Substitutions in a minibinder against bacterial thioredoxin

Target, bacterial thioredoxin: MATVAVTKDNFEELIDHNDVVVLDFWAPWCGPCRSFAPIFEAASEQHPDVVFGKVNTDEERELAGTFQIRSIPTLTLFRQKIILFSQPGTLPAADLQDVLEKAKALDMEEVRREVAAQKAQKAQKAQEPDAPPAE

Starting binder, 83 residues: NEIKKFLKENKELLDKTYDKFSNSPEADNYMAEAYAHVKMGIYSKKEVLRKAKETVKKVKKKDSEFLEKQLFLLLVQLLFLLR

Backbone model:
Amino acid sequence: MATVAVTKDNFEELIDHNDVVVLDFWAPWCGPCRSFAPIFEAASEQHPDVVFGKVNTDEERELAGTFQIRSIPTLTLFRQKIILFSQPGTLPAADLQDVLEKAKALDMEEVRREVAAQKAQKAQKAQEPDAPPAE
Amino acid sequence: NEIKKFLKENKELLDKTYDKFSNSPEADNYMAEAYAHVKMGIYSKKEVLRKAKETVKKVKKKDSEFLEKQLFLLLVQLLFLLR
Repeated sequence: MATVAVTKDNFEELIDHNDVVVLDFWAPWCGPCRSFAPIFEAASEQHPDVVFGKVNTDEERELAGTFQIRSIPTLTLFRQKIILFSQPGTLPAADLQDVLEKAKALDMEEVRREVAAQKAQKAQKAQEPDAPPAE
Repeated sequence: NEIKKFLKENKELLDKTYDKFSNSPEADNYMAEAYAHVKMGIYSKKEVLRKAKETVKKVKKKDSEFLEKQLFLLLVQLLFLLR
């Protein structure tokens, strides 16, 4: 099965055990969500190394709230538990493929190093009492 | 440079937003998200700026932590794009 229903009960396990997880936040009453579904399903068949999860926001209000979903459809991509992409609205198939390819190609070690560098820079500025904070 | 102009014109709001979210417990996650988005290059510099301008208008109309977080993420993206 190419897509999986994601709920509060299985969300963390899916994120923890898979490198890339992409979620489609949807609802049955949403016409554009229904139009996007075949694009999402087709992508899942072409990327067997990625978990394609569907979150029914009518049934999973807490999970949708955690990710601050304000409109549907919304596509949210996780790699190694970090959100790399979150966009309301549908995507053409080519754009979805591009996002997935870029997400897999991203140097996650570089991402982590940049966060650590910003954290170290902030700590260094806190040790300079005569310098005003940079804005 | 249109980004520098935007930052200067909205300095008070952007400084407050940056301070609020850069000092939060989730700051590392927000920075990772913003940096990753820039590196993936899904939106052009022009598009990120446009979204930031729209979000400033929304934040001024409604005091919402959601909108402020969105503004922070866009702000950090703009700062990385200036580097």

All structures and binding outcomes here are computational predictions, and none has been measured.

1. For E33Y+A36I+F80N, the predicted result was a large loss of binding relative to the starting design, which remained the template (the best design so far). Binder E33 and A36, on helix 2, had rested on target strand residues I83 and L84, and binder F80, on helix 4, on target E114. The mutant could not be placed reliably. Crowding against the strand was plausible, but the three substitutions could not be separated.

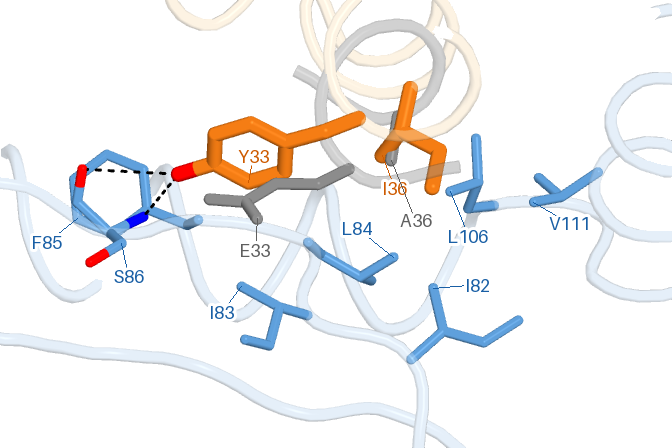
Binder A36I and E33Y beside target I83, L84 and F85, with old side chains gray, new ones orange and target residues blue. Only one of the repeated predictions is pictured each time, with dashes for its possible hydrogen bonds; only those that persist from model to model count as bonds in the text.

2. The K11L+E33D+K39R mutant was expected to bind far more weakly than the template, and had no dependable binding geometry. Binder K11 had made no lasting contact, whereas K39 lay against target L106 and formed a salt bridge with target E110. Arginine kept the charge but may have fitted poorly, and the shorter aspartate would have brought its carboxylate closer to the binder backbone, leaving less carbon to cover target I83.

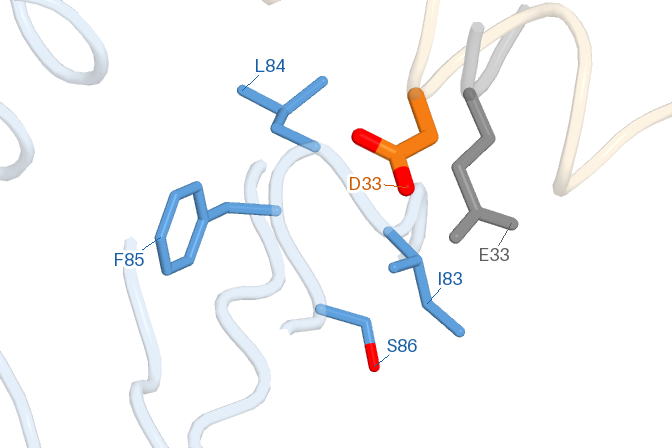
Binder E33D beside target I83, L84, F85 and S86.

3. With the template as the baseline, E33Q+Y35D+A36I sharply lowered predicted affinity. Binder Y35, on helix 2, had hydrogen-bonded to target E110 and lain across E110, V111 and E114 on a target helix. Aspartate would have replaced that ring with a negative charge facing glutamates. This was a likely liability, though no credible complex emerged to test it.

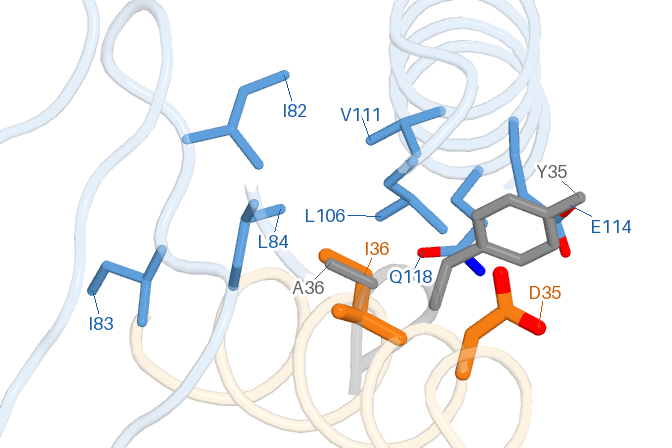
Binder Y35D and A36I near target L84, V111 and E114.

4. I judged K39H+K69Y+R83H a heavy loser in predicted binding, and its placement was uncertain. Binder K69 had only grazed target Q68, but K39 and the terminal R83 had formed salt bridges with target E110 and E114. Histidine is shorter and mostly neutral, so it probably could not stand in for either.

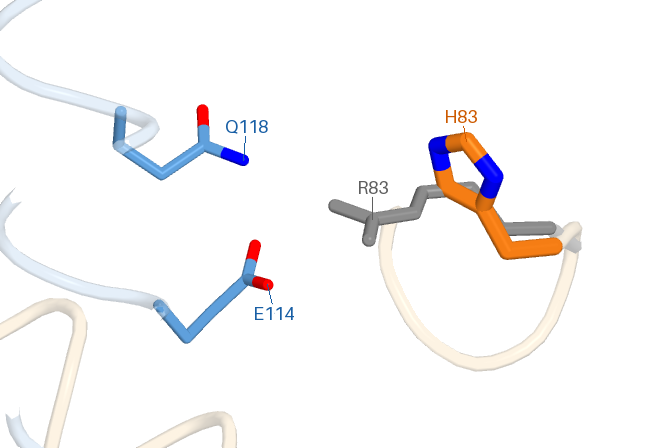
Binder R83H near target E114 and Q118, with the mutant laid onto the earlier design's pose.

5. When A36I+I42V+F66D was introduced, the computed verdict was impaired binding. Binder I42, in the loop after helix 2, had touched target F85 and V99, and binder F66 had leaned on target loop residues Q68 and R70. No trustworthy arrangement was found. Every A36I mutant so far had lost ground, suggesting little room against target L84, although other substitutions always accompanied it.

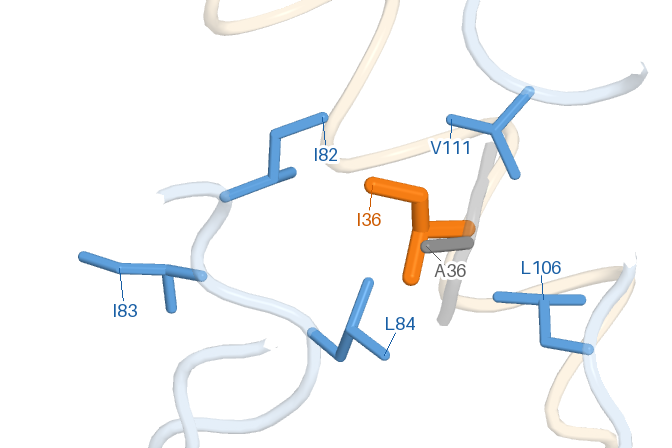
Binder A36I near target I82, I83 and L84.

6. For D15R+I42F+Y43I, the predicted result was parity with the template, which was retained. Binder F42 kept target F85 and V99 and added K102, while binder R15 newly reached target Q127. Binder I43 gave up the tyrosine's hydrogen bond to target Q87, and the binder shifted. The hydrophobic patch apparently accepted a larger ring, with gains perhaps offsetting losses.

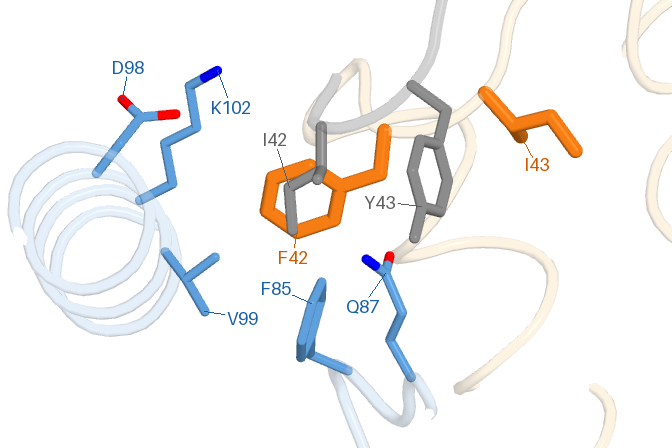
Binder I42F and Y43I near target F85, Q87, V99 and K102.

7. The N23H+M40V+K69R mutant was expected to bind about as well as the template and was not carried forward. Binder M40 had spanned target L84, K102 and A103, whereas valine reached only K102. Hydrogen bonds from binder positions 23 and 43 to target K122 and Q87 disappeared. Binder R69, however, packed against and hydrogen-bonded to target Q68, which may have compensated.

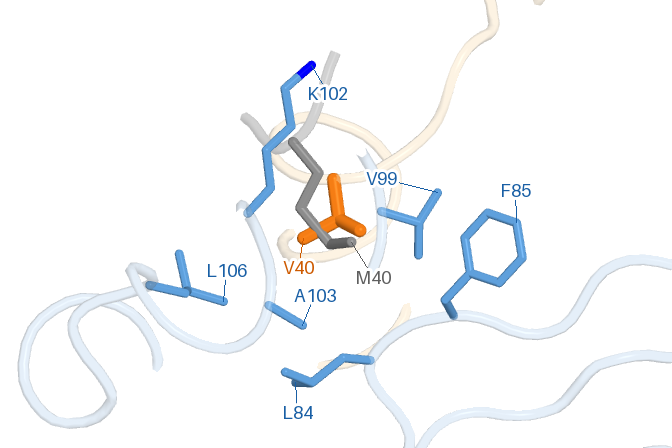
Binder M40V near target L84, K102 and A103.

8. Against the template, N29Q+F66Y+K69R raised predicted affinity, and this mutant became the new template. Binder R69 again engaged target Q68, its long side chain and guanidinium well suited to an exposed amide. Binder Y66 kept target R70 but left Q68, position 29 still had no stable partner, and binder M40 lost its backbone hydrogen bond to target K102. The arginine was the most visible explanation, but it had not been tested alone.

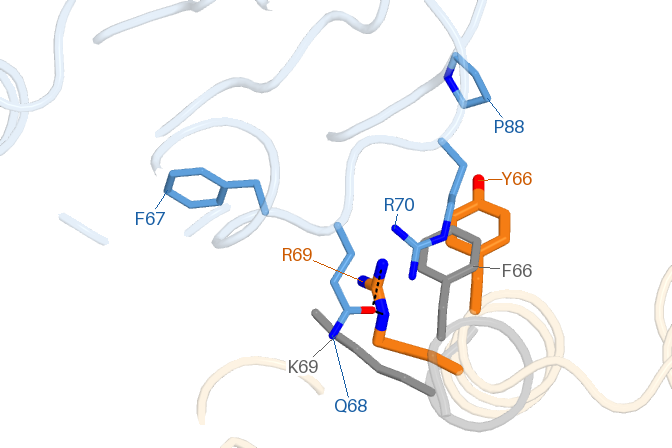
Binder F66Y and K69R beside target Q68 and R70.

9. I rated M31L+A32S+F80L a loser in predicted binding. Binder L31 sat more firmly on target V115 and Q118 than methionine had, and S32, like alanine, merely brushed target I82, V111 and V115. Binder F80 had covered target E114 and Q118, but leucine scarcely reached E114, and the binder moved. The lost ring or a hydroxyl in hydrophobic surroundings may have been responsible.

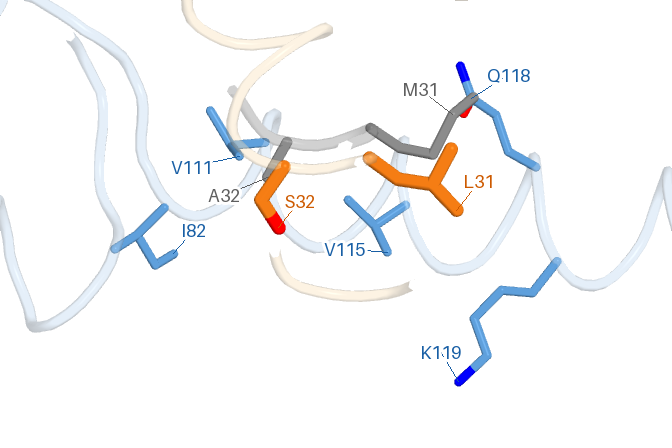
Binder A32S and M31L near target I82, V111, V115 and Q118.

10. With H37W+M40W+R69N introduced, the computed verdict was essentially no change, and the template stayed. Binder H37 had only skimmed the target strand, whereas W37 hydrogen-bonded to the backbone of L84 and lay on F85 and Q87. Binder W40 kept target L84, K102 and A103 but not L106, and N69 lost the hydrogen bond to target Q68. The binder also shifted, so the tryptophans seemed to be accommodated through an exchange of contacts.

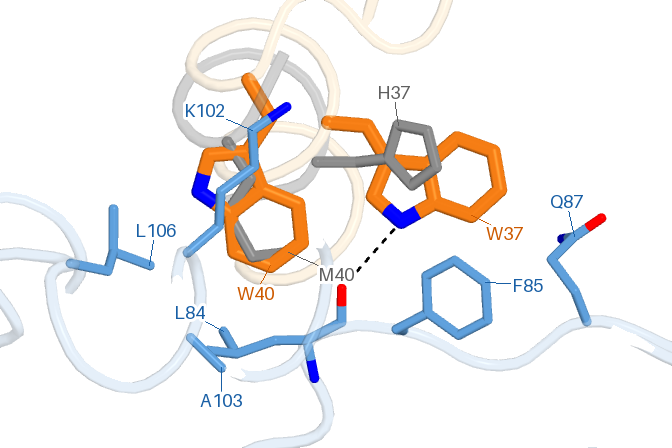
Binder M40W and H37W near target L84, F85, Q87 and K102.

11. For Y35H+K39L+R83Y, the predicted result was a large loss relative to the template, with no convincing docked arrangement. These substitutions removed the binder's tyrosine hydroxyl and the positive charges that had paired with target E110 and E114. As with the fourth mutant, leaving this acidic face without partners probably cost binding.

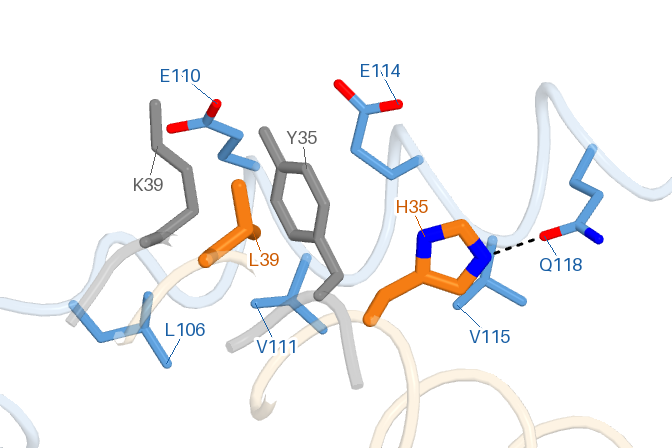
Binder Y35H and K39L near target L106, E110, V111 and E114.

12. The M31Y+Y43N+F80I mutant was expected to bind on a par with the template, which was kept. Binder positions 43 and 80 lost their target contacts, but in a shifted complex binder Y31 spread over target E114, V115 and Q118, and binder Y18 hydrogen-bonded to Q118. The new ring may have taken over the surface that F80 had covered, which would explain why losing F80 was tolerable here.

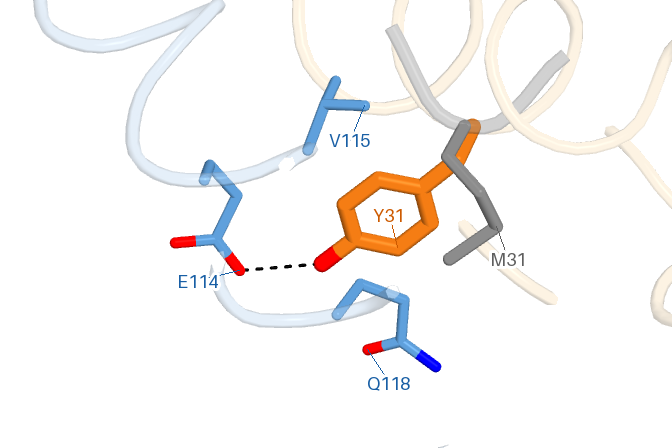
Binder M31Y beside target E114, V115 and Q118.

13. Relative to the template, D28Q+A32F+Y66W lowered predicted affinity. Binder F32 reached target I82, M108, V111, R112 and V115, far more surface than alanine had. However, binder Y35 lost target E110 and V111, Q28 only touched target K119 where aspartate had formed a salt bridge, and W66 traded target R70 for Q68. I inferred that the added bulk had disturbed Y35 and had not repaid the lost polar interactions.

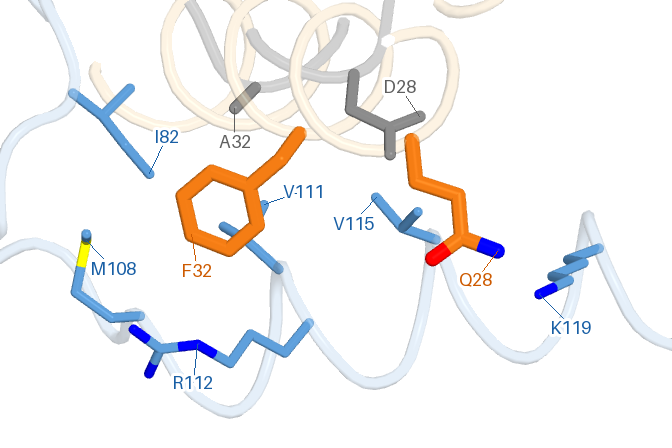
Binder A32F and D28Q near target I82, V111, V115 and K119.

14. I judged N23D+Y35K+R69T a heavy loser in predicted binding, and no reliable complex was obtained. The replaced binder residues had hydrogen-bonded to target K122, E110 and Q68, respectively. Lysine at 35 might have seemed a match for the target's glutamates, but it offered no flat ring to lay over target V111. Charge alone was apparently insufficient, though the other substitutions may have contributed.

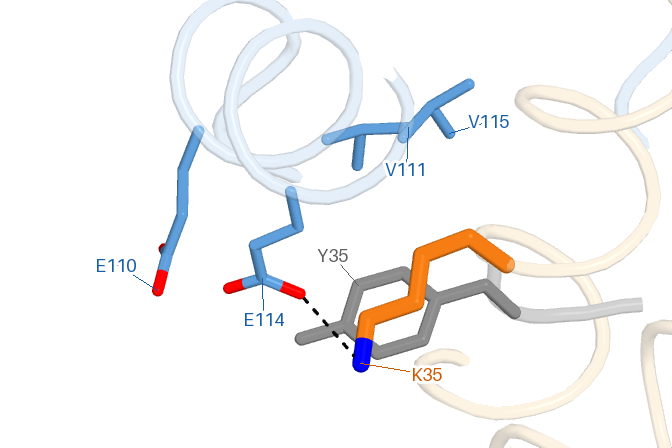
Binder Y35K near target E110, V111 and E114.

15. When L7I+E33L+D63S was introduced, the computed verdict was a large improvement, and this mutant became the template. Binder E33 had touched only target I83, whereas leucine packed along I83, L84 and F85. Binder Q29 also settled on I83, M31 reached target K119 and Y18 hydrogen-bonded to target Q118, while M40 left L84. Positions 7 and 63 made no stable target contact before or after. Replacing a charge with an aliphatic side chain on the hydrophobic strand was therefore the likeliest cause, although indirect effects of the other two remained possible.

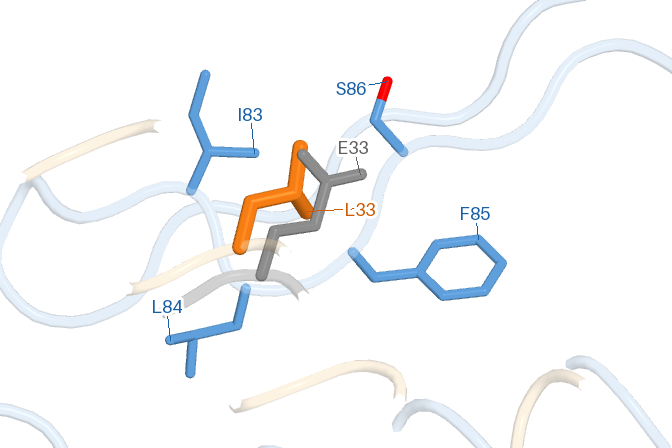
Binder E33L beside target I83, L84 and F85.

16. For Y18H+A36P+I42M, the predicted result was a large loss relative to the new template, and the mutant could not be positioned with any certainty. Binder Y18, on helix 1, had bonded to target Q118 and leaned on K122, while A36 and I42 had touched target L84 and F85. Proline lacks a backbone NH and probably distorted helix 2 in the middle of the binding face.

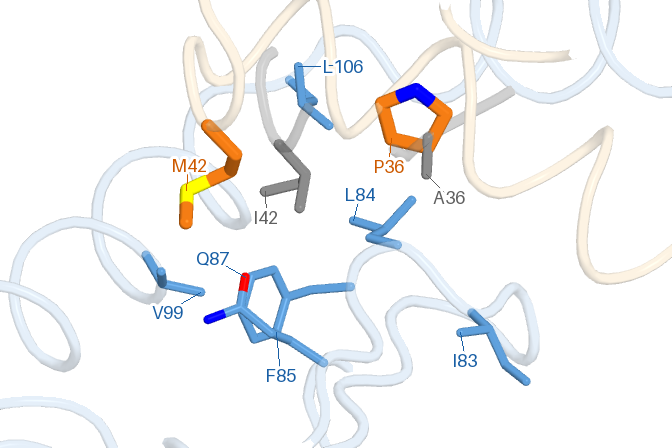
Binder I42M and A36P near target L84, F85 and V99.

17. The D19P+Y35T+L79Y mutant was expected to bind far more weakly than the template. Binder T35 kept only target E114, losing V111 and the hydrogen bond to E110, and the bond from binder Y18 to target Q118 also disappeared. Binder Y79 picked up target P133, while P19 lost aspartate's faint touch on target K122. Threonine was presumably too short to replace tyrosine, and proline may have strained helix 1.

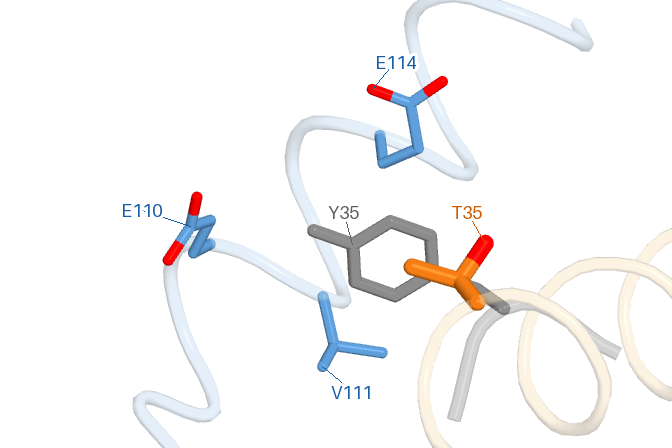
Binder Y35T beside target E110, V111 and E114.

18. With the template as the baseline, K11L+Y35I+L79K sharply lowered predicted affinity. Binder I35 touched target E114 and V115 but neither E110 nor V111, and L11 lost the lysine's hydrogen bond to the backbone of target P129. New packing of binder K79 on target Q118 and Q121 did not make up the difference. Hydrophobicity alone seemed unable to replace the tyrosine's reach and hydroxyl.

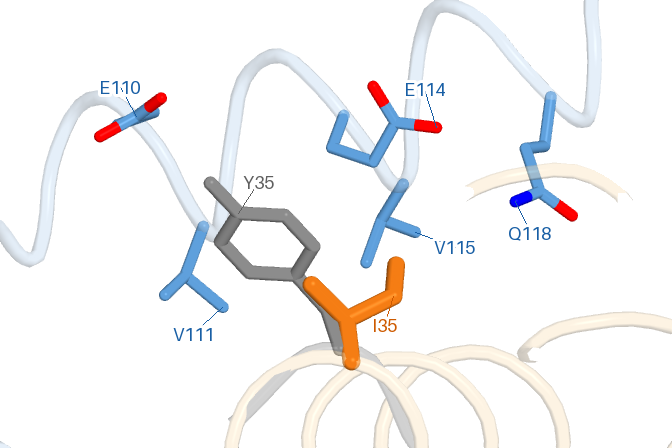
Binder Y35I near target E110, V111, E114 and V115.

The best design was the fifteenth mutant, which carried L7I+N29Q+E33L+D63S+F66Y+K69R relative to the start. It had a confidently modelled interface and was predicted to bind far better than the starting binder.

Final binder: NEIKKFIKENKELLDKTYDKFSNSPEADQYMALAYAHVKMGIYSKKEVLRKAKETVKKVKKKSSEYLERQLFLLLVQLLFLLR

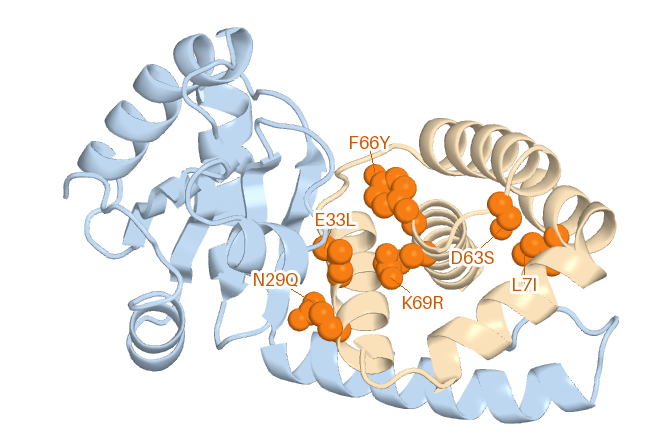
The whole final complex, with the target pale blue, the binder pale orange and side chains that differ from the start as orange spheres.

The predictions favored a binder whose helix 2 met both the target's hydrophobic strand and its acidic helix face. Against target I83, L84 and F85, they favored leucine at binder position 33 and a small alanine at 36. Against target E110, V111 and E114, they favored binder Y35, supported by the positive charges of K39 and R83. Every mutant that replaced Y35, A36 or K39 fared worse, though always alongside other substitutions.

Around that core, the models favored an acid at binder position 28 for target K119, arginine at 69 for target Q68, tyrosine at 18 for target Q118, and a ring, such as F80, over target E114 and Q118. Binder positions 40 and 42 accepted some other hydrophobic side chains, and Y43 could be replaced without a net predicted loss. The changes to avoid appeared to be added bulk at 32 or 36, proline within the contacting helices, and removal of the partners of the target's glutamates.